# Editing a minibinder against bacterial peptide deformylase

The target is bacterial peptide deformylase: MIKTIKAKTIGFKKILDEFPEVRYAGDPVLRQVAKTVSLQEGIKLSEKLGDVLMRFRKAAGYGRGFAAPQIGENKAVFVTFVDDQLQTFINPKIIERSRETNYYRELCLSSGIMAADTERSEWIVMEWMDVSGKKRREKVEGFLARLYQHEEAHLRGKLNLDEAVDGGIEFAIFDPLKEQLRKSRN

The starting minibinder is: MTEEEAKELREEVLESLEELREEVENASDELKVIFRFFTNILLEVLSRNPDDSRSFLKPIATLREMIAS

Predicted complex (target, then binder):
Amino acid sequence: MIKTIKAKTIGFKKILDEFPEVRYAGDPVLRQVAKTVSLQEGIKLSEKLGDVLMRFRKAAGYGRGFAAPQIGENKAVFVTFVDDQLQTFINPKIIERSRETNYYRELCLSSGIMAADTERSEWIVMEWMDVSGKKRREKVEGFLARLYQHEEAHLRGKLNLDEAVDGGIEFAIFDPLKEQLRKSRN
Amino acid sequence: MTEEEAKELREEVLESLEELREEVENASDELKVIFRFFTNILLEVLSRNPDDSRSFLKPIATLREMIAS
Repeated sequence: MIKTIKAKTIGFKKILDEFPEVRYAGDPVLRQVAKTVSLQEGIKLSEKLGDVLMRFRKAAGYGRGFAAPQIGENKAVFVTFVDDQLQTFINPKIIERSRETNYYRELCLSSGIMAADTERSEWIVMEWMDVSGKKRREKVEGFLARLYQHEEAHLRGKLNLDEAVDGGIEFAIFDPLKEQLRKSRN
Repeated sequence: MTEEEAKELREEVLESLEELREEVENASDELKVIFRFFTNILLEVLSRNPDDSRSFLKPIATLREMIAS
């Protein structure tokens, strides 16, 4: 345990040095409610976010989403990288969510090497503008729903640390690629 | 938990953090970075919701072991 944490400490310092544009817990920009943007502004910003996310994935070997406040932009845009596809969400809004929930120990670049075990809806319906300017509306579930909820929370000034269950904050010493969703039993 | 129990827990967490601050001064640069980052997280979260002190008991214990090792 201690040896694993020390190894992640060294890796975290390297990430900090390599990504000076990233904002971390304590930075006021992470606590603002993001402003809606025009399509053109959203596209330009999504390219910047995509570049950072892909660099992070190369450096760290994981990471599926990234929101504009995490690079100091108080704008309603996030990107995801799932199934080898970069996807952009401009002015996203969750319009419906399940009462059923699940748990997962979430990592977040802005939370450093701290993980937060959080309860989120099993499925959601999200609306957004894509880069072609088309309004999208999709129901997503499971891991994808959790990812979208995590990134959308950044746009509301929330971190996974705020949404941790009691006793759910810990150092991220586990393999994030092996972490599994845990359904709520009641 | 009672209001008095919550206050006592918060005081315990803050006292532990101060003790760790003194212990970390002779630690590696990497541990100093971790301590500073952890401190920022803890203080920011508790400033928003003081009743969240229980959430930091486990990571404080882990950090104490790291510094002592």

All structures and binding outcomes here are computed predictions of interface quality, and none has been tested by experiment.

## Design 1: T62I

Thr62, in the binder's third helix, rests against the target's Phe171. Replacing it with isoleucine makes predicted binding weaker than that of the starting design, which remains the baseline. Ile62 keeps Phe171 and adds target Met1 and Ile5, while binder Ile34 loses target Phe12. That distant loss may outweigh the added nonpolar contact.

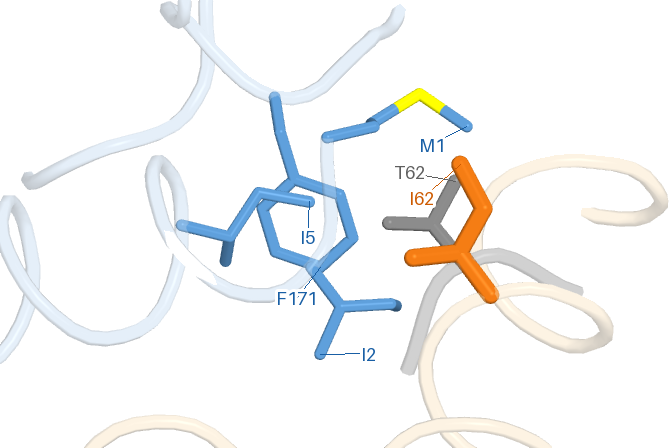
T62I is shown with the old side chain in gray, the new one in orange, and target Met1, Ile2, Ile5 and Phe171 in blue. The close-ups each come from a single predicted structure, whose polar contacts are dashed; the text follows the consensus of the predictions, so the two can differ.

## Design 2: I41H

This edit puts histidine in place of Ile41, a second-helix residue lying against target Met114 and Leu161. The design underperforms the baseline in silico and is dropped. His41 touches target Ala25 and Leu161 but not Met114, which also loses binder Pro59 while gaining binder Phe37. A polar ring probably suits this greasy patch less well than isoleucine does.

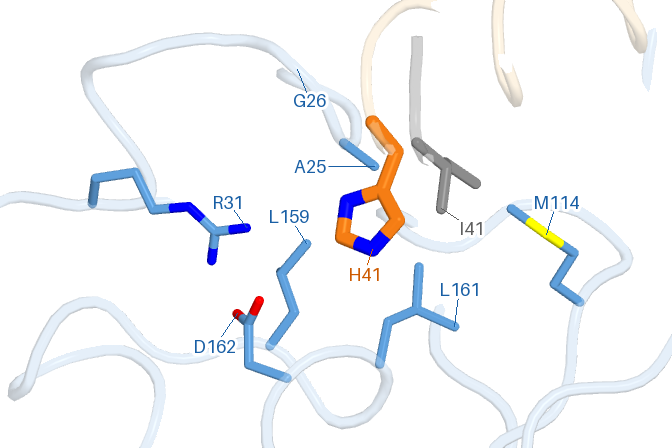
I41H appears among target residues including Ala25, Met114 and Leu161.

## Design 3: D52N

Asp52, in the loop before the binder's third helix, has no consistent contact with the target. Changing it to asparagine leaves predicted binding about the same, so the edit is not kept. Asn52 only grazes target Leu161 and Asp162, suggesting that the neutral amide finds no useful partner in this model.

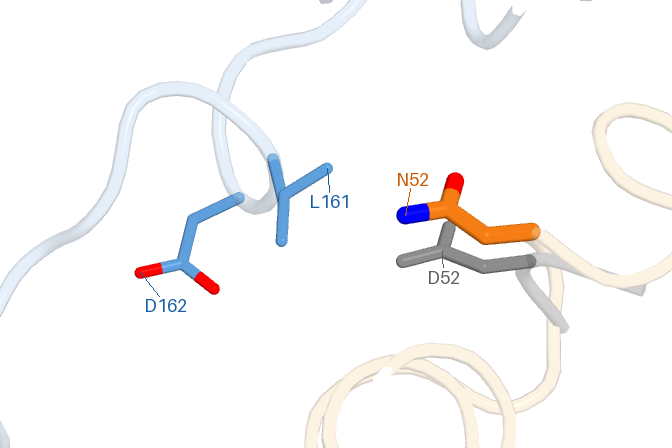
D52N is drawn with target Leu161 and Asp162.

## Design 4: L31E

Leu31, in the binder's second helix, makes only marginal contact with target Thr9. With glutamate in its place, predicted binding is far stronger, and this design becomes the baseline.

Glu31 forms a salt bridge with target Lys6 and leans on target Ile10. Nearby packing shifts too: binder Ile34 trades target Ile113 and Phe171 for Ile10 and Lys13, binder Phe38 gains target Thr9, and binder Ile41 loses target Leu161. Glutamate likely fits because its charged tip complements the lysine while its carbon stem can still lie against a nonpolar neighbor.

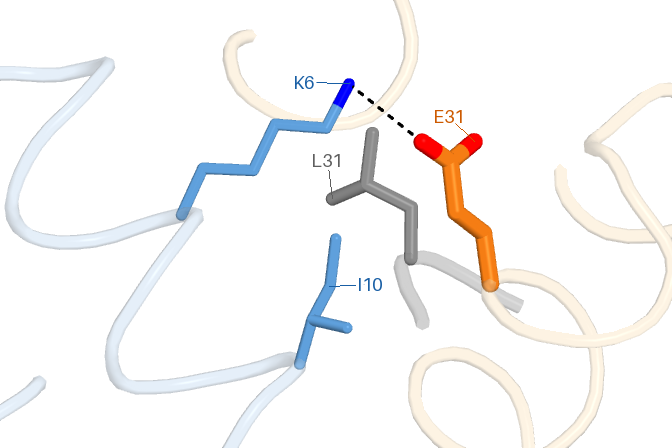
L31E is shown beside target Lys6 and Ile10.

## Design 5: F37K

Lysine replaces Phe37, whose ring extends from the second helix to target Phe12, Leu16 and Tyr24. The result is comparable to the baseline by the score, and Phe37 stays. Lys37 retains Leu16 and Tyr24, perhaps because its long carbon chain can stand in for part of the ring.

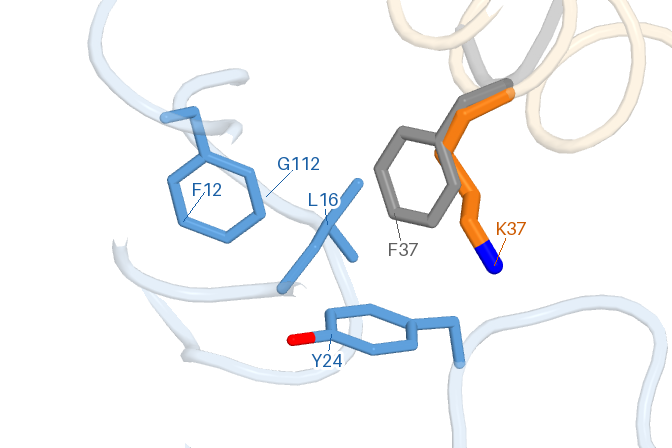
F37K is pictured with target Phe12, Leu16, Tyr24 and Gly112.

## Design 6: L42W

Leu42 of the second helix, which touches target Met114, becomes tryptophan. This design is inferior by the score and is set aside. Trp42 reaches both Met114 and target Phe171, but binder Pro59 and Leu63 lose Phe171, and binder Ile41 loses Met114. The bulky ring seems to gain its contact by displacing neighbors that already fit.

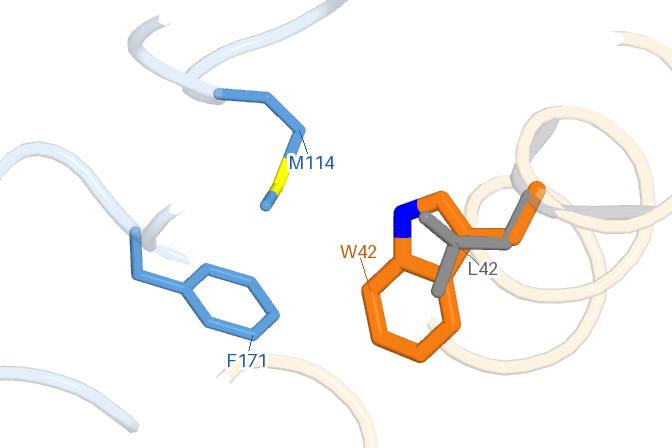
L42W appears next to target Met114 and Phe171.

## Design 7: S55T

Threonine replaces Ser55, a third-helix residue that hydrogen bonds to the target backbone at Val165 and Gly167 and nestles against Gly167 and Ile169. Predicted binding is essentially unchanged, so serine is retained. Thr55 keeps the Gly167 bond and the Ile169 contact but lacks the Val165 bond. The shared hydroxyl may preserve enough of serine's role.

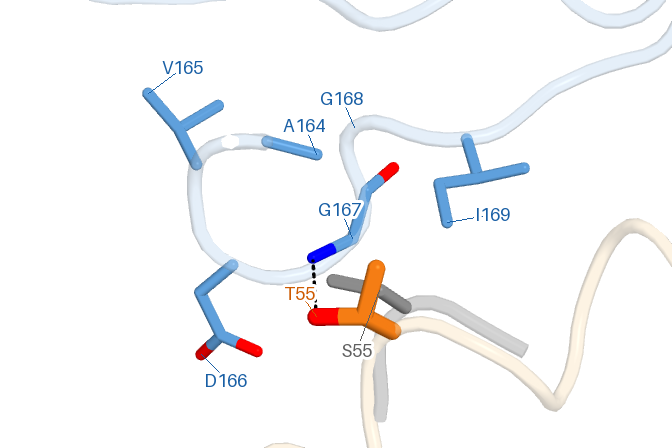
S55T is shown along the target stretch from Ala164 to Ile169.

## Design 8: F37I

Binder Phe37, in contact with target Phe12, Leu16 and Tyr24, now becomes isoleucine. The design performs on a par with the baseline in silico and is not adopted. Ile37 holds only Leu16, and neighboring binder residues shed contacts with target Ile10 and Lys13. Taken with F37K, this suggests that the position does not need an aromatic ring.

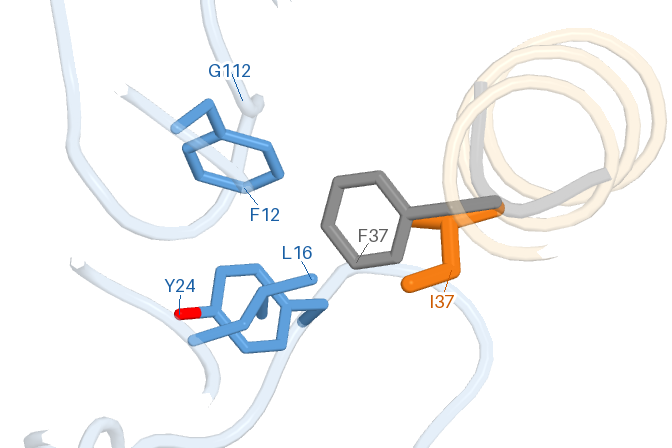
F37I is drawn with target Phe12, Leu16, Tyr24 and Gly112.

## Design 9: K58R

Lys58 in the third helix only brushes target Gly167, Ile169 and Glu170. Swapping it for arginine makes no clear difference to predicted binding, and the baseline stands. Arg58 forms a salt bridge with Glu170 and a hydrogen bond to the Gly167 backbone. These contacts look favorable, so they do not explain the flat result.

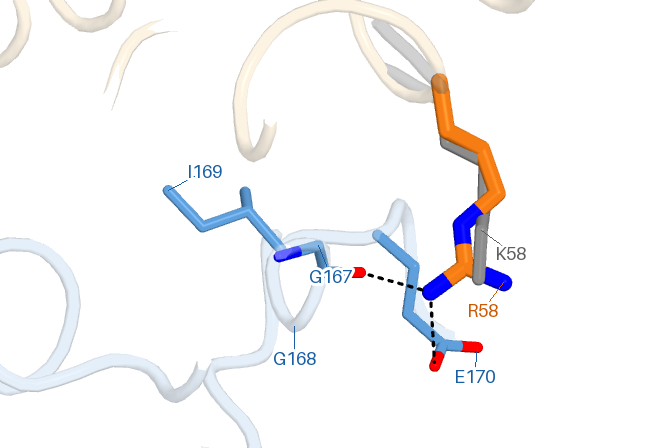
K58R appears beside target Gly167, Gly168, Ile169 and Glu170.

## Design 10: R48K

Arg48, at the end of the binder's second helix, lies against target Arg31, bringing positive charges close together. With lysine here, the design is equivalent by the score and is not carried forward. Lys48 still touches Arg31, though the charges are no longer as close. Exchanging one cation for another probably changes too little to matter.

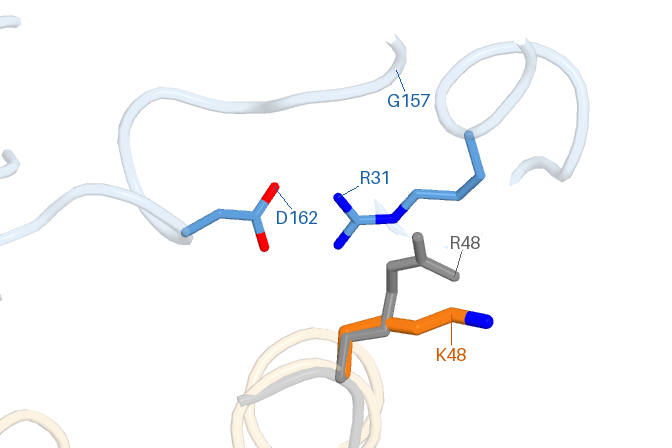
R48K is shown with target Arg31, Gly157 and Asp162.

## Design 11: E31R

Arginine reverses the charge of binder Glu31, which pairs with target Lys6 and touches target Ile10. Predicted binding is weaker, so glutamate stays. The arginine places a positive charge near Lys6, and binder Val33 and Ile34 lose some of their packing. Repulsion is a likely cause, consistent with an order of preference here of glutamate over both leucine and arginine.

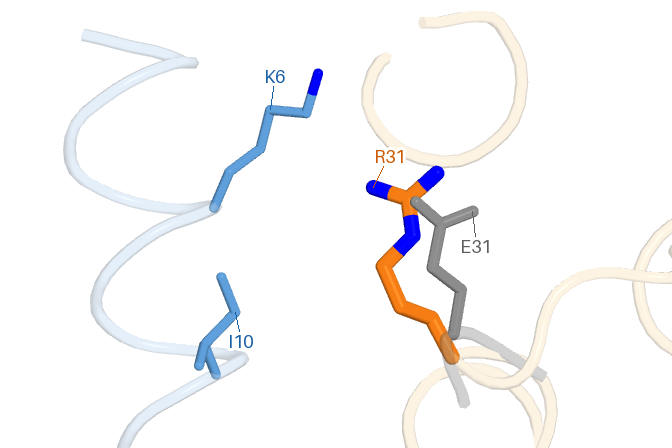
E31R is pictured beside target Lys6 and Ile10.

## Design 12: E30Q

Glu30, a second-helix residue in faint contact with target Ile10 and Lys13, becomes glutamine. In silico the design roughly matches the baseline, which is retained. Gln30 just skims Lys13. Charge appears to matter less here than at neighboring position 31, perhaps because neither side chain engages the target firmly.

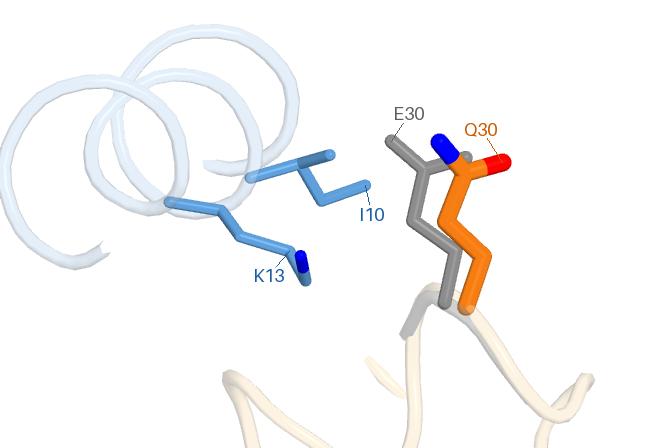
E30Q is drawn with target Ile10 and Lys13.

## Design 13: D52N

Asparagine again replaces the binder's loop residue Asp52, which in the baseline carrying L31E lightly touches target Asp162. The design outperforms that baseline in silico and takes its place.

Asn52 hydrogen bonds to the backbone of target Ala164, and binder Ser55 gains a bond to the backbone of target Gly168. Unlike aspartate, asparagine has a side chain that can donate a hydrogen bond, which may help secure this target loop. These gains are absent in design 3, so the benefit seems to depend on how the binder sits once L31E is present.

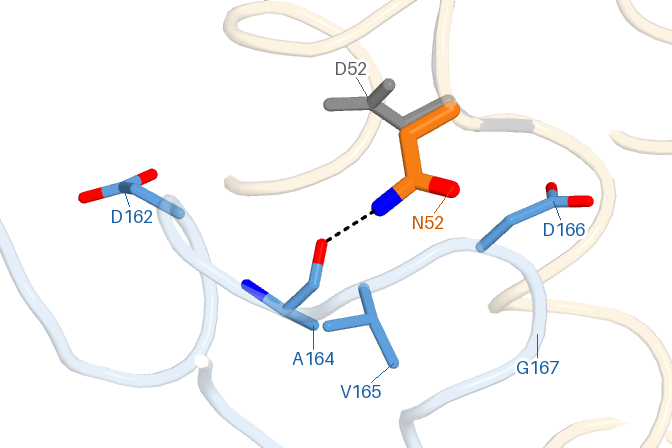
D52N appears with target Asp162 and the stretch from Ala164 to Gly167.

## Design 14: S69T

Ser69, the binder's terminal residue, hydrogen bonds to target Lys6 through both backbone and side chain. Threonine in its place yields similar predicted binding and is not kept. Thr69 has only glancing contact with target Ile2, Lys3 and Lys6. Hydrogen bonds at a chain end, which is often mobile, may contribute little.

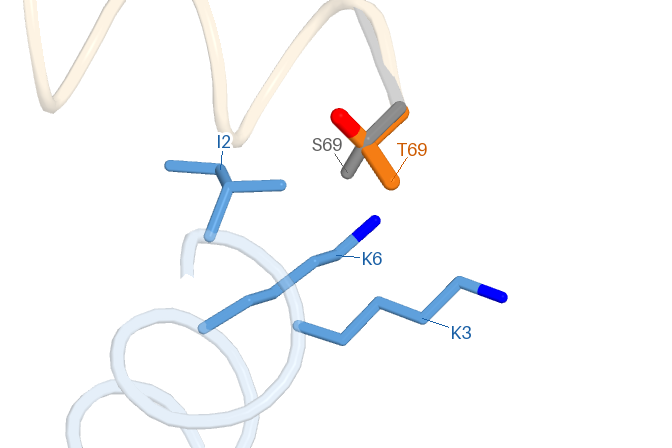
S69T is shown near target Ile2, Lys3 and Lys6.

## Design 15: T62I

In the current baseline, binder Thr62 sits against target Ile5 and Phe171. Changing it to isoleucine leaves the design about level by the score, and threonine remains. Ile62 touches the same residues, this time without the loss at target Phe12 seen in design 1. In neither setting does a more hydrophobic side chain help.

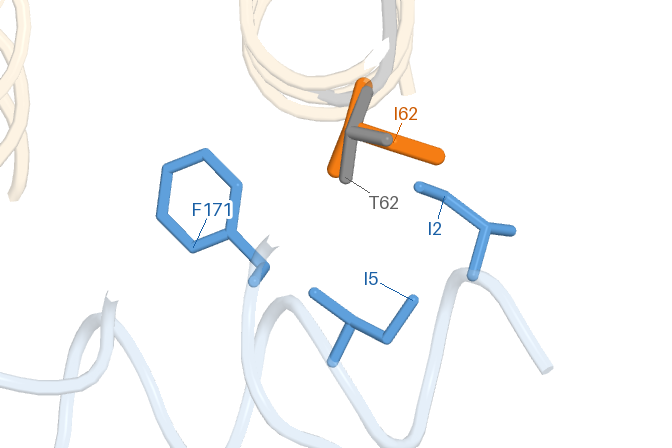
T62I is pictured with target Ile2, Ile5 and Phe171.

## Design 16: N49T

Threonine replaces Asn49, a binder loop residue that touches target Asp162 and hydrogen bonds to it. Predicted binding holds steady, and the edit is left behind. Thr49 keeps the contact without the bond, suggesting that this bond is dispensable.

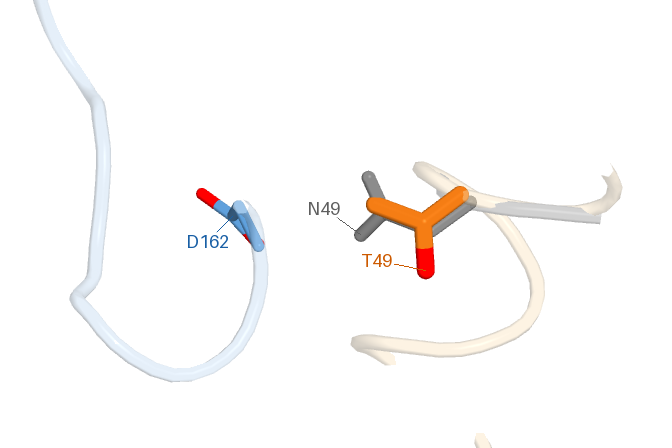
N49T is drawn beside target Asp162.

## Design 17: M66I

Met66 in the third helix contacts target Ile2, Ile5, Lys6, Thr9 and Phe171, and its backbone hydrogen bonds to Lys6. The isoleucine version performs much like the baseline in silico, so methionine stays. Ile66 gives up Phe171 and the backbone bond, and binder Glu31 loses its salt bridge. New packing by binder Ile34, Phe38 and Ile41 may compensate.

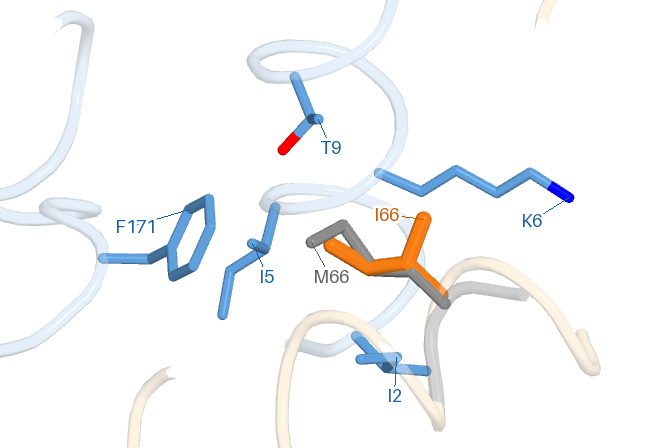
M66I appears among target Ile2, Ile5, Lys6, Thr9 and Phe171.

## Design 18: M66Y

Tyrosine now replaces binder Met66, with its contacts from target Ile2 to Thr9 and with Phe171. Predicted binding is about equal to that of the baseline, which is kept. Tyr66 touches only target Ile5, Lys6 and Thr9, and binder Glu31 loses both its salt bridge and its contact with target Ile10. The contacts do not explain why this is tolerated, and both edits at position 66 caution against crediting the gain from L31E to the salt bridge alone.

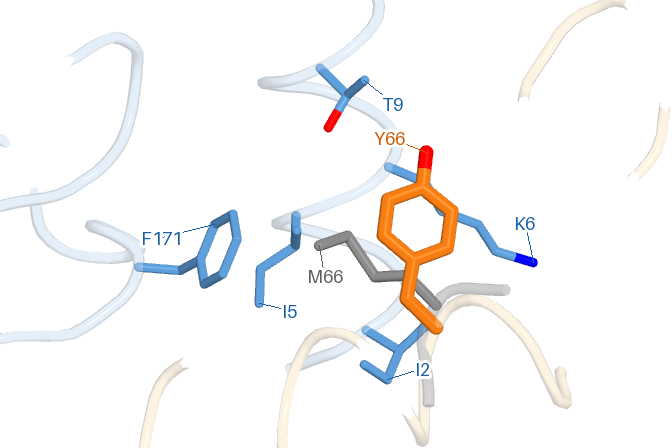
M66Y is shown among target Ile2, Ile5, Lys6, Thr9 and Phe171.

## The design carrying L31E and D52N

Design 13 is the best overall, with predicted binding far stronger than at the start and a confidently modelled interface.

Its sequence is: MTEEEAKELREEVLESLEELREEVENASDEEKVIFRFFTNILLEVLSRNPDNSRSFLKPIATLREMIAS

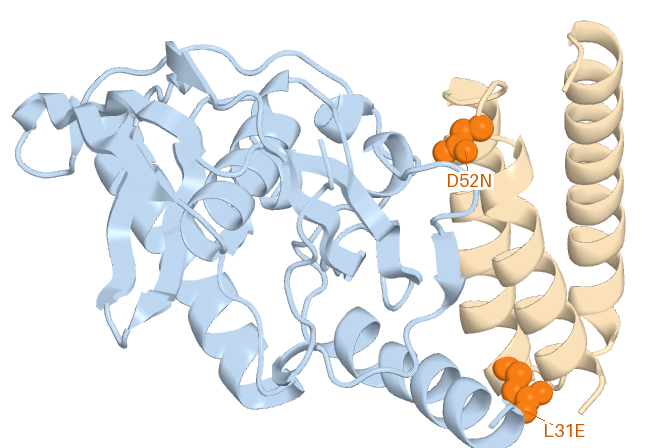
The whole complex shows the target in pale blue and the binder in pale orange, with binder Glu31 and Asn52 as orange spheres.

## What this target wants from a binder

The predictions favor a nonpolar core with well-matched polar edges. In the core, binder Ile34, Phe37 and Phe38 cover the target helix around Thr9 and Phe12, binder Ile41 and Leu42 meet target Met114, and binder Pro59, Thr62, Leu63 and Met66 surround target Phe171. Aliphatic side chains of moderate size are preferred at positions 41 and 42, whereas 37 and 66 accept quite different replacements.

At the edges, the models favor glutamate at binder position 31, facing target Lys6 and Ile10. With that in place, they favor asparagine at 52, which joins a small hydroxyl side chain at 55 in bonding to the target backbone between Ala164 and Gly168.

The predictions argue against a positive charge at binder position 31, a polar ring at 41 and a bulky ring at 42. Isoleucine at 62 is neutral at best, and the conservative edits at 30, 48, 49, 58 and 69 bring no clear gain in predicted binding.